Q: How can a small protein cover a patch of exposed phenylalanines while also satisfying the backbone groups and aspartates around it? That is the problem posed by this peptidase inhibitor family I36 protein from Actinomycetes.

The target: MTKKLHAALVTAAAAAALLAAPGASAQAVADGYDRCPADHYCLFSGLDGTGDIVALQDDTPNLAAVGMDDRAKSDWNRTGYWINLWSDADYTGCMAVTSPGGKGNFFSSFRDFFSSVEIDEPNGMSC

The starting minibinder: MILHFPMPKNATKAERKEVMKKAREYVKENFDDDSLKWVFIDEDGKVVGPAIGDIMFAHEPENV

A model of the two together, with the target as the first chain:
Amino acid sequence: MTKKLHAALVTAAAAAALLAAPGASAQAVADGYDRCPADHYCLFSGLDGTGDIVALQDDTPNLAAVGMDDRAKSDWNRTGYWINLWSDADYTGCMAVTSPGGKGNFFSSFRDFFSSVEIDEPNGMSC
Amino acid sequence: MILHFPMPKNATKAERKEVMKKAREYVKENFDDDSLKWVFIDEDGKVVGPAIGDIMFAHEPENV
Repeated sequence: MTKKLHAALVTAAAAAALLAAPGASAQAVADGYDRCPADHYCLFSGLDGTGDIVALQDDTPNLAAVGMDDRAKSDWNRTGYWINLWSDADYTGCMAVTSPGGKGNFFSSFRDFFSSVEIDEPNGMSC
Repeated sequence: MILHFPMPKNATKAERKEVMKKAREYVKENFDDDSLKWVFIDEDGKVVGPAIGDIMFAHEPENV
């Protein structure tokens, strides 16, 4: 008995080709932005809500702690508040804003650029 | 009137911060208008970062 029984039954693996019904799996994966829960601010490492996601409900002084430092390319602000996005940790450096309900791709100057986030009213500015 | 400032397409994060800082200093020193519109423009003529007064905006409303 030489483990060949396992190799000979590789034809049962043909049924495995049916496990990933493309239509169902593709539709579940295709809702990039829809992964963002209500009342959260979400950052995405890809354009159009693709890639890795972090979902935030509070000020986040260091995006590296959640794996999103200098990686975000799109967002969805489901919080109802303005969001201050800072180039450096601890709410320092250059700041840009996303409006309440805002969703979409960052301007290219701001892709892979942010290191901290405040969920707060914009008060003017930095750099 | 909308002021245009160049932003290199391949600028590093540190270079982008410096360009942003210099543009904001220029606007502050030469214009007393919190509603002044200004933008960063890349080598292809694409707007890559708009601002009004002291506030920069992270993304465009849907499309640029």

A: It needs both nonpolar packing and polar partners, which this design offers from a helix, strands and loops. All structures and outcomes here are computational estimates, and none has been measured. Each round alters the template, meaning the best design so far. Residues cited up to 64 are the binder's; those from 70 onward are the target's.

Q: What do R16T and H59I do?

A: Helix residue R16 hydrogen-bonds to the target backbone at S109 and R111, and loop residue H59 to D75. The pair ranks far worse, with no reliable bound arrangement. Losing polar anchors is a plausible cause, though neither replacement is isolated.

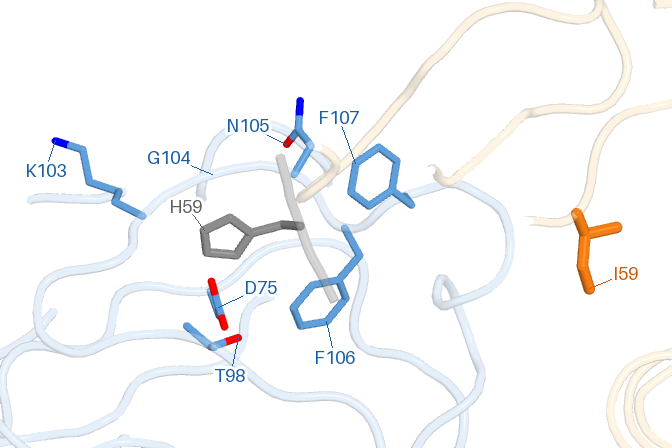
H59I overlaid on the earlier pose near D75, T98 and F106, with the old side chain gray, the new orange and the target blue. The close-ups each come from a single predicted structure, whose polar contacts are dashed; a bond that most other predictions lack is treated as absent in the text.

Q: And R24W with F57L?

A: R24, on the helix, meets M125, S126 and C127; strand residue F57 rests on V97. The ranking hardly moves, so the template stays. W24 lies against S126 and C127 while L57 only grazes the target, suggesting tolerant positions or offsetting effects.

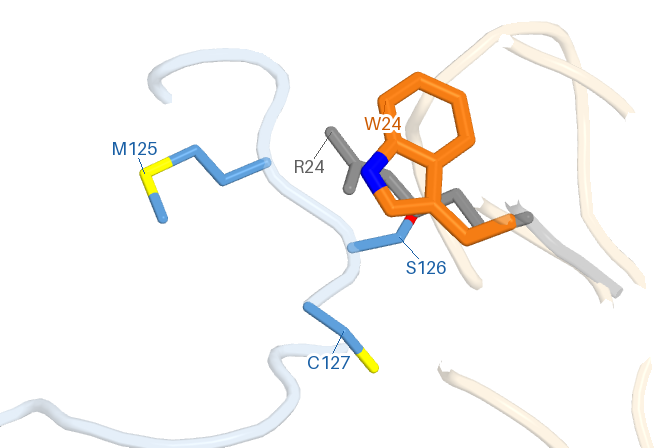
R24W beside target M125, S126 and C127.

Q: What about F31Y and G49A?

A: Loop residue F31 has no lasting target contact, and strand residue G49 just brushes F107, S109 and F110. The pair is predicted to stabilize the complex and enters the template. A49 now rests on F110, V47 on F107 and V48 on S109. The added methyl probably fills a gap, although Y31, still off the interface, may contribute.

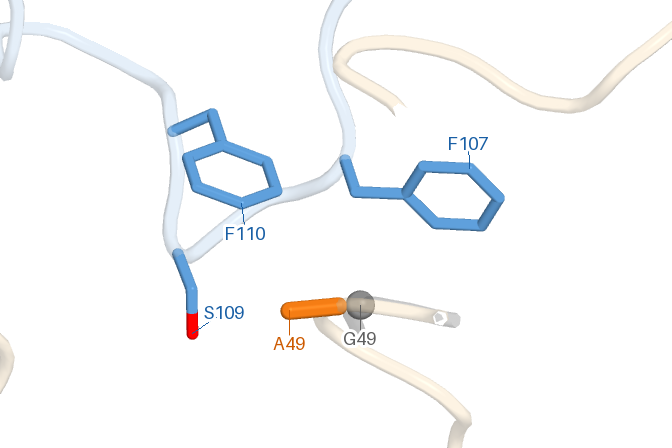
G49A beside target F107, S109 and F110.

Q: How does A58Y fare?

A: Loop residue A58 pairs its backbone with V97 and F107 and touches F106 and F114. The modelled interaction gets weaker. Tyrosine reaches L85, A96 and T98, but I55 loses V97 and M56 loses A96, so the ring seems to displace its neighbours.

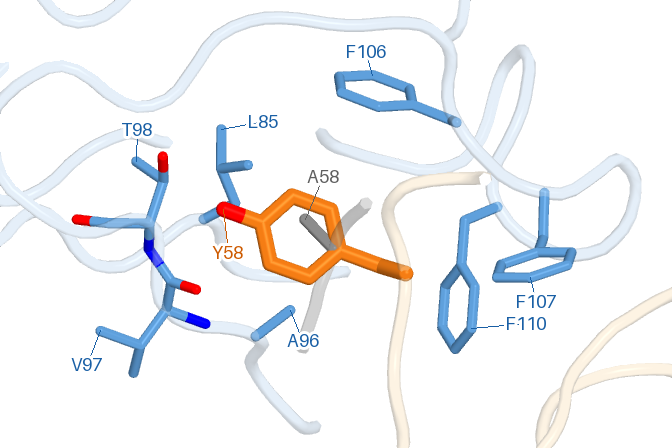
A58Y among target L85, A96, V97, T98 and F106.

Q: And V48L?

A: Strand residue V48 lies against S109 and hydrogen-bonds to it through its backbone. Leucine ranks worse. Only the backbone-to-backbone bond survives there, perhaps because a beta-branched residue holds this strand in better shape.

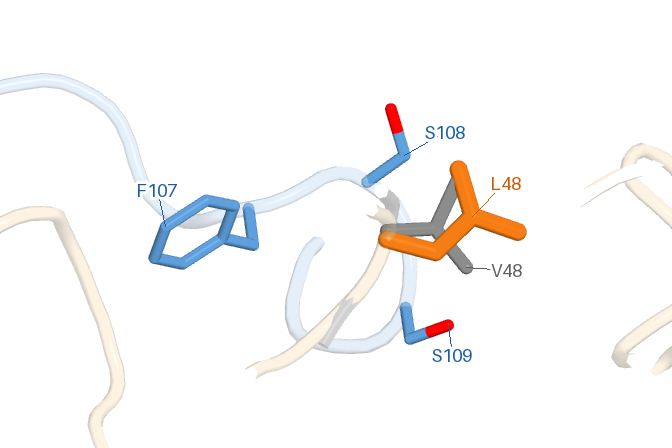
V48L near target F107, S108 and S109.

Q: What of V48Y with P50L?

A: V48 meets S109, and P50, on the same strand, meets F107. Together the replacements are predicted to destabilize the complex. Y48 keeps the hydrogen bonds but shifts its packing to S108, and L50 retains F107. M20 loses C94 and I55 loses V97, suggesting that the bulk nudges the binder aside.

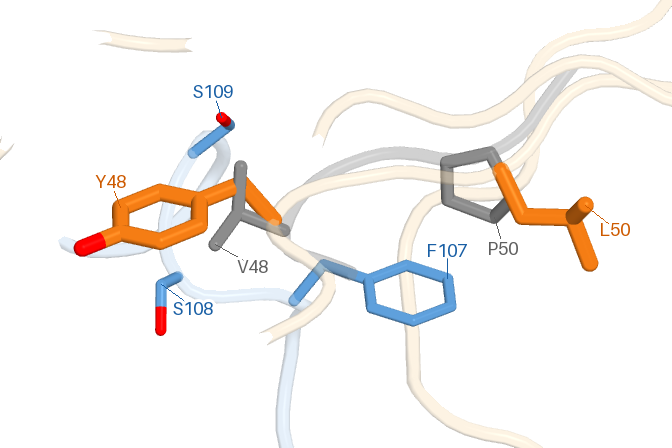
V48Y and P50L near target F107, S108 and S109.

Q: What happens with R24N and M56E?

A: In this template R24 touches C127, while strand residue M56 covers A96 and F110. The modelled interaction gets much weaker. N24 scarcely reaches C127, and E56 occupies the methionine's site, where burying a charge is probably costly.

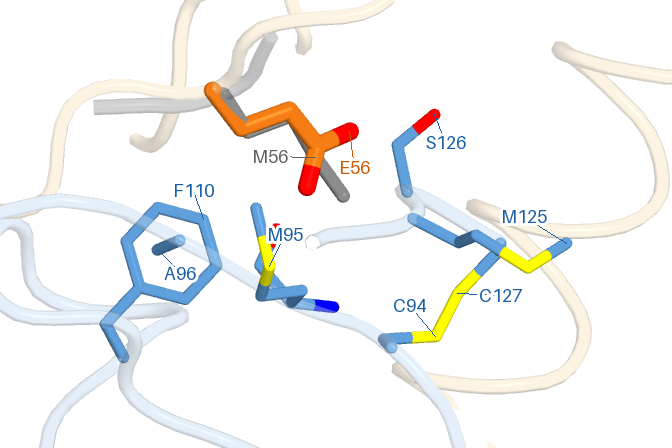
M56E near target A96, F110 and S126.

Q: And K17Y with M56Y?

A: Helix residue K17 forms a salt bridge with D88 and touches S87, C94 and F113; M56 covers A96 and F110. This ranks worse. Y56 keeps those partners, but Y17 turns toward G93, C94 and C127. The missing salt bridge may explain the drop.

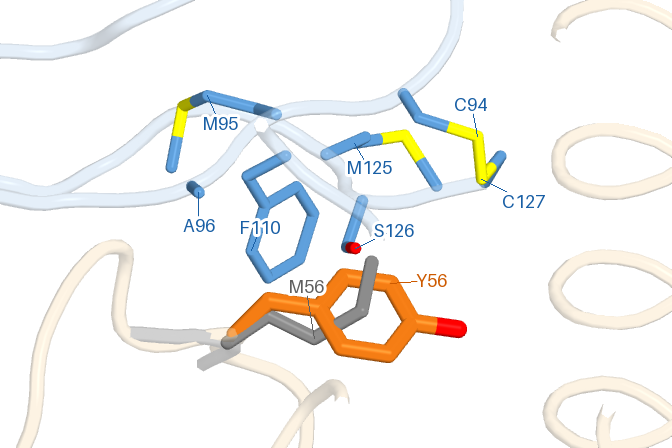
M56Y near target A96, F110 and S126.

Q: How about A58E and E60Y?

A: A58 pairs with the V97 and F107 backbones, and its loop neighbour E60 leans on F107. The predicted complex is destabilized. E58 loses both bonds, while Y60 pairs with the N105 backbone. Glutamate likely fits poorly in alanine's snug, aromatic surroundings.

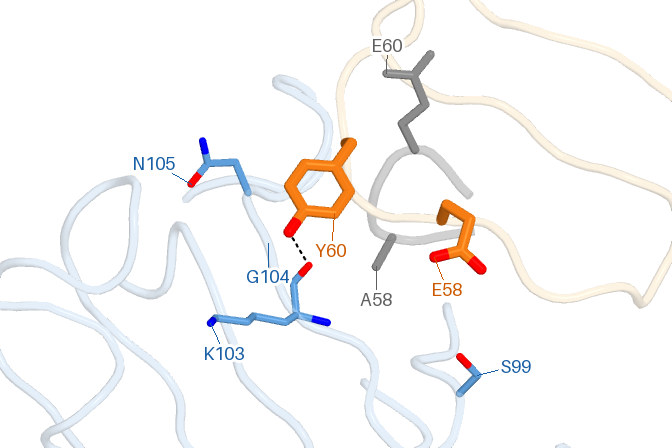
A58E and E60Y near target S99 and N105, with the old binder overlaid on the new pose.

Q: What do A49V and I55V do?

A: A49 contacts F110, and strand residue I55 contacts V97. The result ranks far worse. Both valines keep those partners, yet V48 loses its hydrogen bonds to S109 and V47 leaves F107. Extra bulk at 49 may pry that strand away.

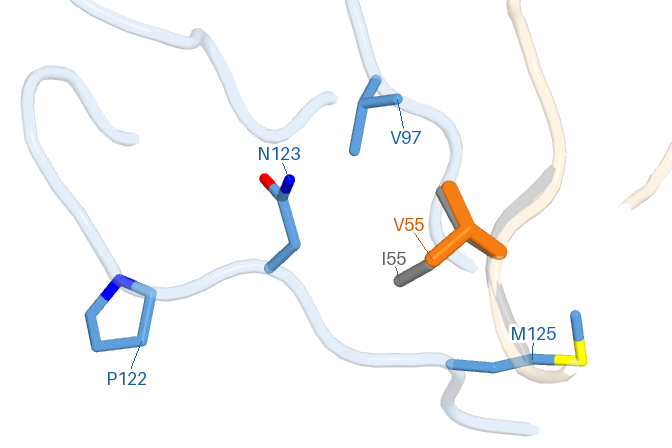
I55V near target V97, P122, N123 and M125.

Q: And K21F with R24V?

A: Both helix residues touch C127. The modelled interaction is essentially unchanged, and the template stays. F21 and V24 still reach C127, with V24 adding M125, so charge seems dispensable here.

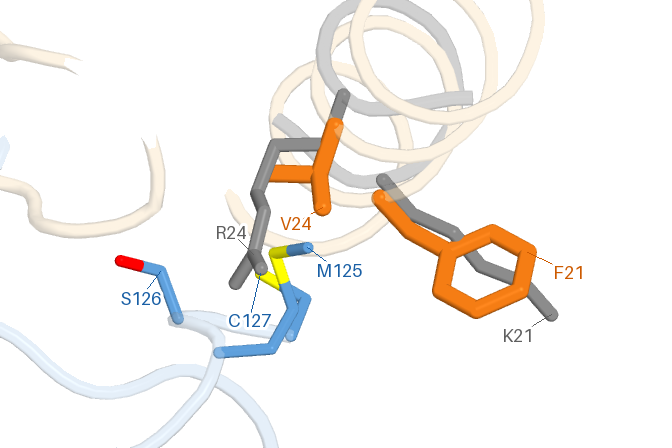
K21F and R24V beside target M125, S126 and C127.

Q: What about R16N and A49S?

A: R16 bonds to the S109 and R111 backbones, and A49 sits on F110. The pair is predicted to destabilize the complex greatly. N16 keeps the bond to S109 but loses R111; S49 stays on F110, while V48 loses its backbone pairing with S109. Shorter reach and a hydroxyl against a ring could both hurt.

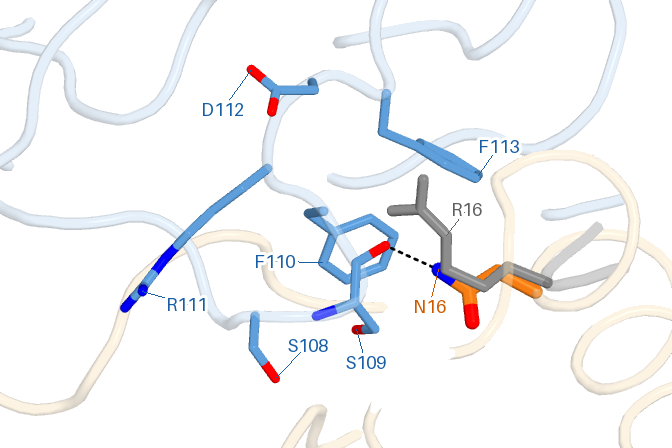
R16N near target S109, R111 and F113.

Q: How does E60L fare?

A: E60 leans on F107. With leucine the modelled interaction gets stronger, and this becomes the template. L60 meets the same ring, while H59 trades T98 for N105. A hydrocarbon side chain probably suits phenylalanine better than a carboxylate, which prefers water.

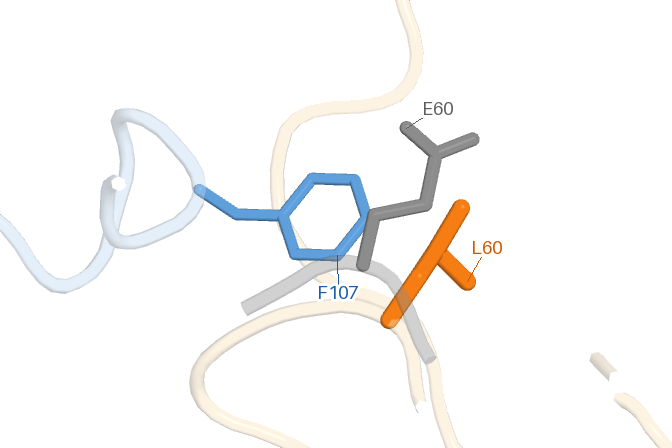
E60L beside target F107.

Q: And K21E with A49S?

A: K21 touches C127, and A49 touches F110. This ranks far worse. Both contacts persist, but V47 loses F107 and A58 loses F114. Serine at 49 again accompanies a large drop, making it the likelier culprit, though it is not isolated.

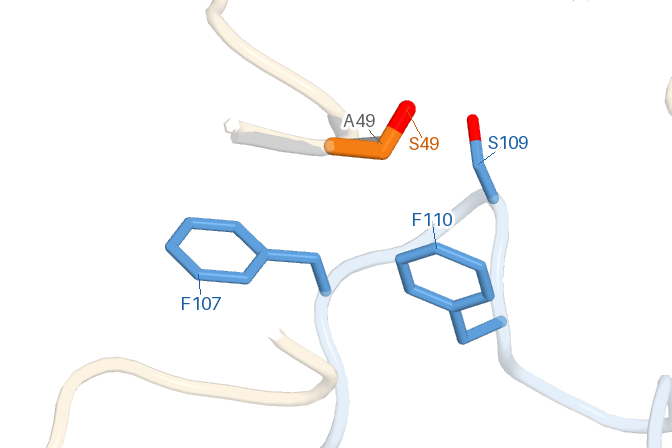
A49S beside target F107, S109 and F110.

Q: What of K13Q and A49P?

A: Helix residue K13 forms a salt bridge with D70 and hydrogen-bonds to S87, F113 and S115; A49 rests on F110. The modelled interaction gets far weaker, and no dependable placement emerges. Glutamine removes a charge and proline a strand's backbone NH, so either could be responsible.

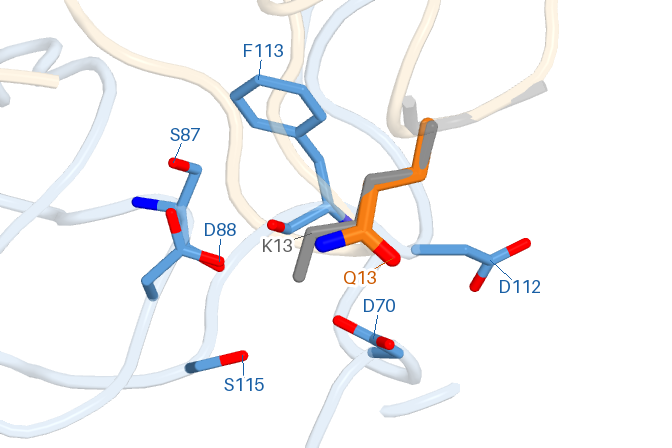
K13Q overlaid on the earlier pose near target D70, S87, F113 and S115.

Q: What happens with M20W and D54E?

A: Helix residue M20 nestles against C94, F110 and F113, and the loop backbone at D54 bonds to S126. The variant ranks far worse. E54 keeps that bond, W20 adds S109 and C127, and K17 loses S87. Crowding is possible, but the contacts do not explain so large a drop.

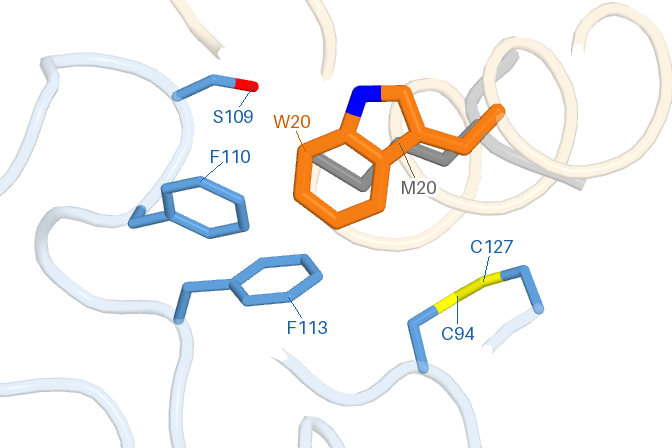
M20W among target C94, F110, F113 and C127.

Q: And K13R with R24H?

A: K13 pairs with D70, and R24 now touches S126. The ranking stays about level, leaving the template as it is. R13 bridges both D70 and D88, and H24 hydrogen-bonds to S126. Keeping the positive charge at 13 may matter more than adding bonds.

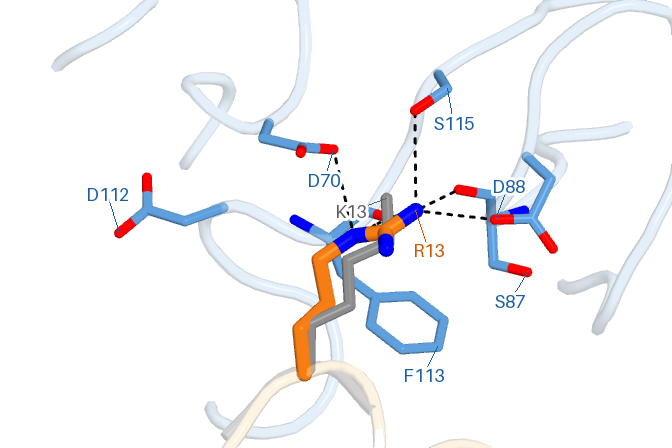
K13R near target D70, D88, F113 and S115.

Q: How about M20L and H59Q?

A: M20 lies against C94, F110 and F113, and H59 bonds to D75. The pair is predicted to stabilize the complex and joins the template. L20 keeps the same partners; Q59 retains D75 and trades N105 for T98. Leucine's lower flexibility or glutamine's fit could help, but their effects cannot be separated.

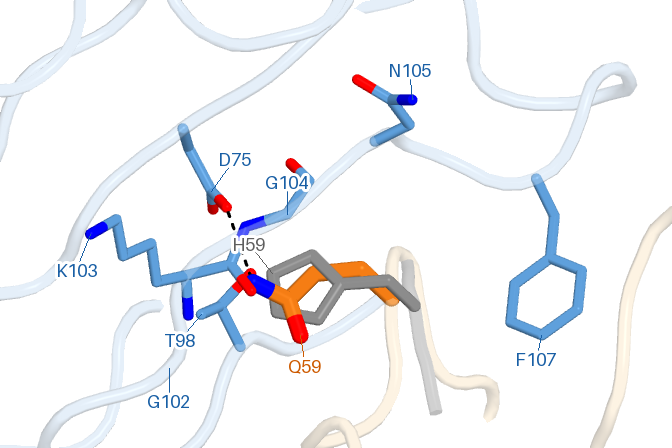
H59Q near target D75, T98, G102 and K103.

Q: What do D54E and M56V do?

A: D54 now only skims M125, whereas M56 covers A96 and F110 and pairs with the V97 backbone. The modelled interaction gets much weaker. Neither new residue holds a contact, and V47 and V48 lose packing too. Valine may be too short to seat this strand.

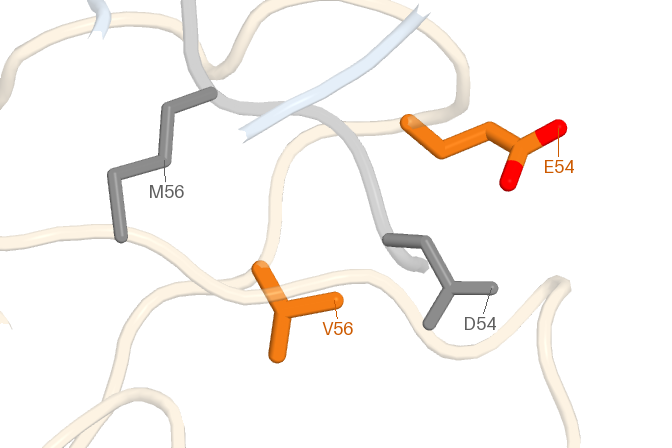
M56V and D54E, with the old binder overlaid on the new pose.

Q: Which design comes out best overall?

A: The one carrying M20L, F31Y, G49A, H59Q and E60L. It ranks far better than the start, and its interface is predicted with confidence.

Its sequence: MILHFPMPKNATKAERKEVLKKAREYVKENYDDDSLKWVFIDEDGKVVAPAIGDIMFAQLPENV

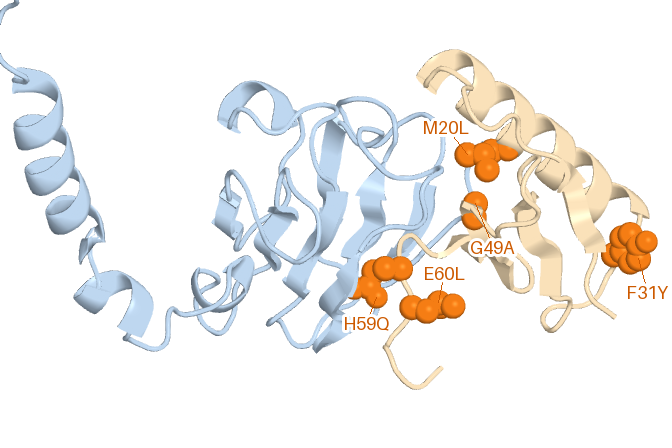
The final complex, with the target pale blue, the binder pale orange and side chains that differ from the start as orange spheres.

Q: So what does this target want from a binder?

A: The predictions favor positive helix residues at 13 and 17 facing D70 and D88, and a long donor such as R16 reaching the target backbone. Over the phenylalanines they favor nonpolar side chains of fitting size: alanine at 49 and 58, leucine at 20 and 60, and methionine at 56. Backbone pairing from V48, M56 and A58 ties these together, with a polar residue at 59 for D75. Position 24 appears more forgiving.

They argue against extra bulk at 48, 49 and 58, tryptophan at 20, serine at 49, a short side chain at 56, and carboxylates at 56 or 58, though most of these lessons come from paired replacements. Added contacts seem to count for little when they displace existing packing or backbone bonds.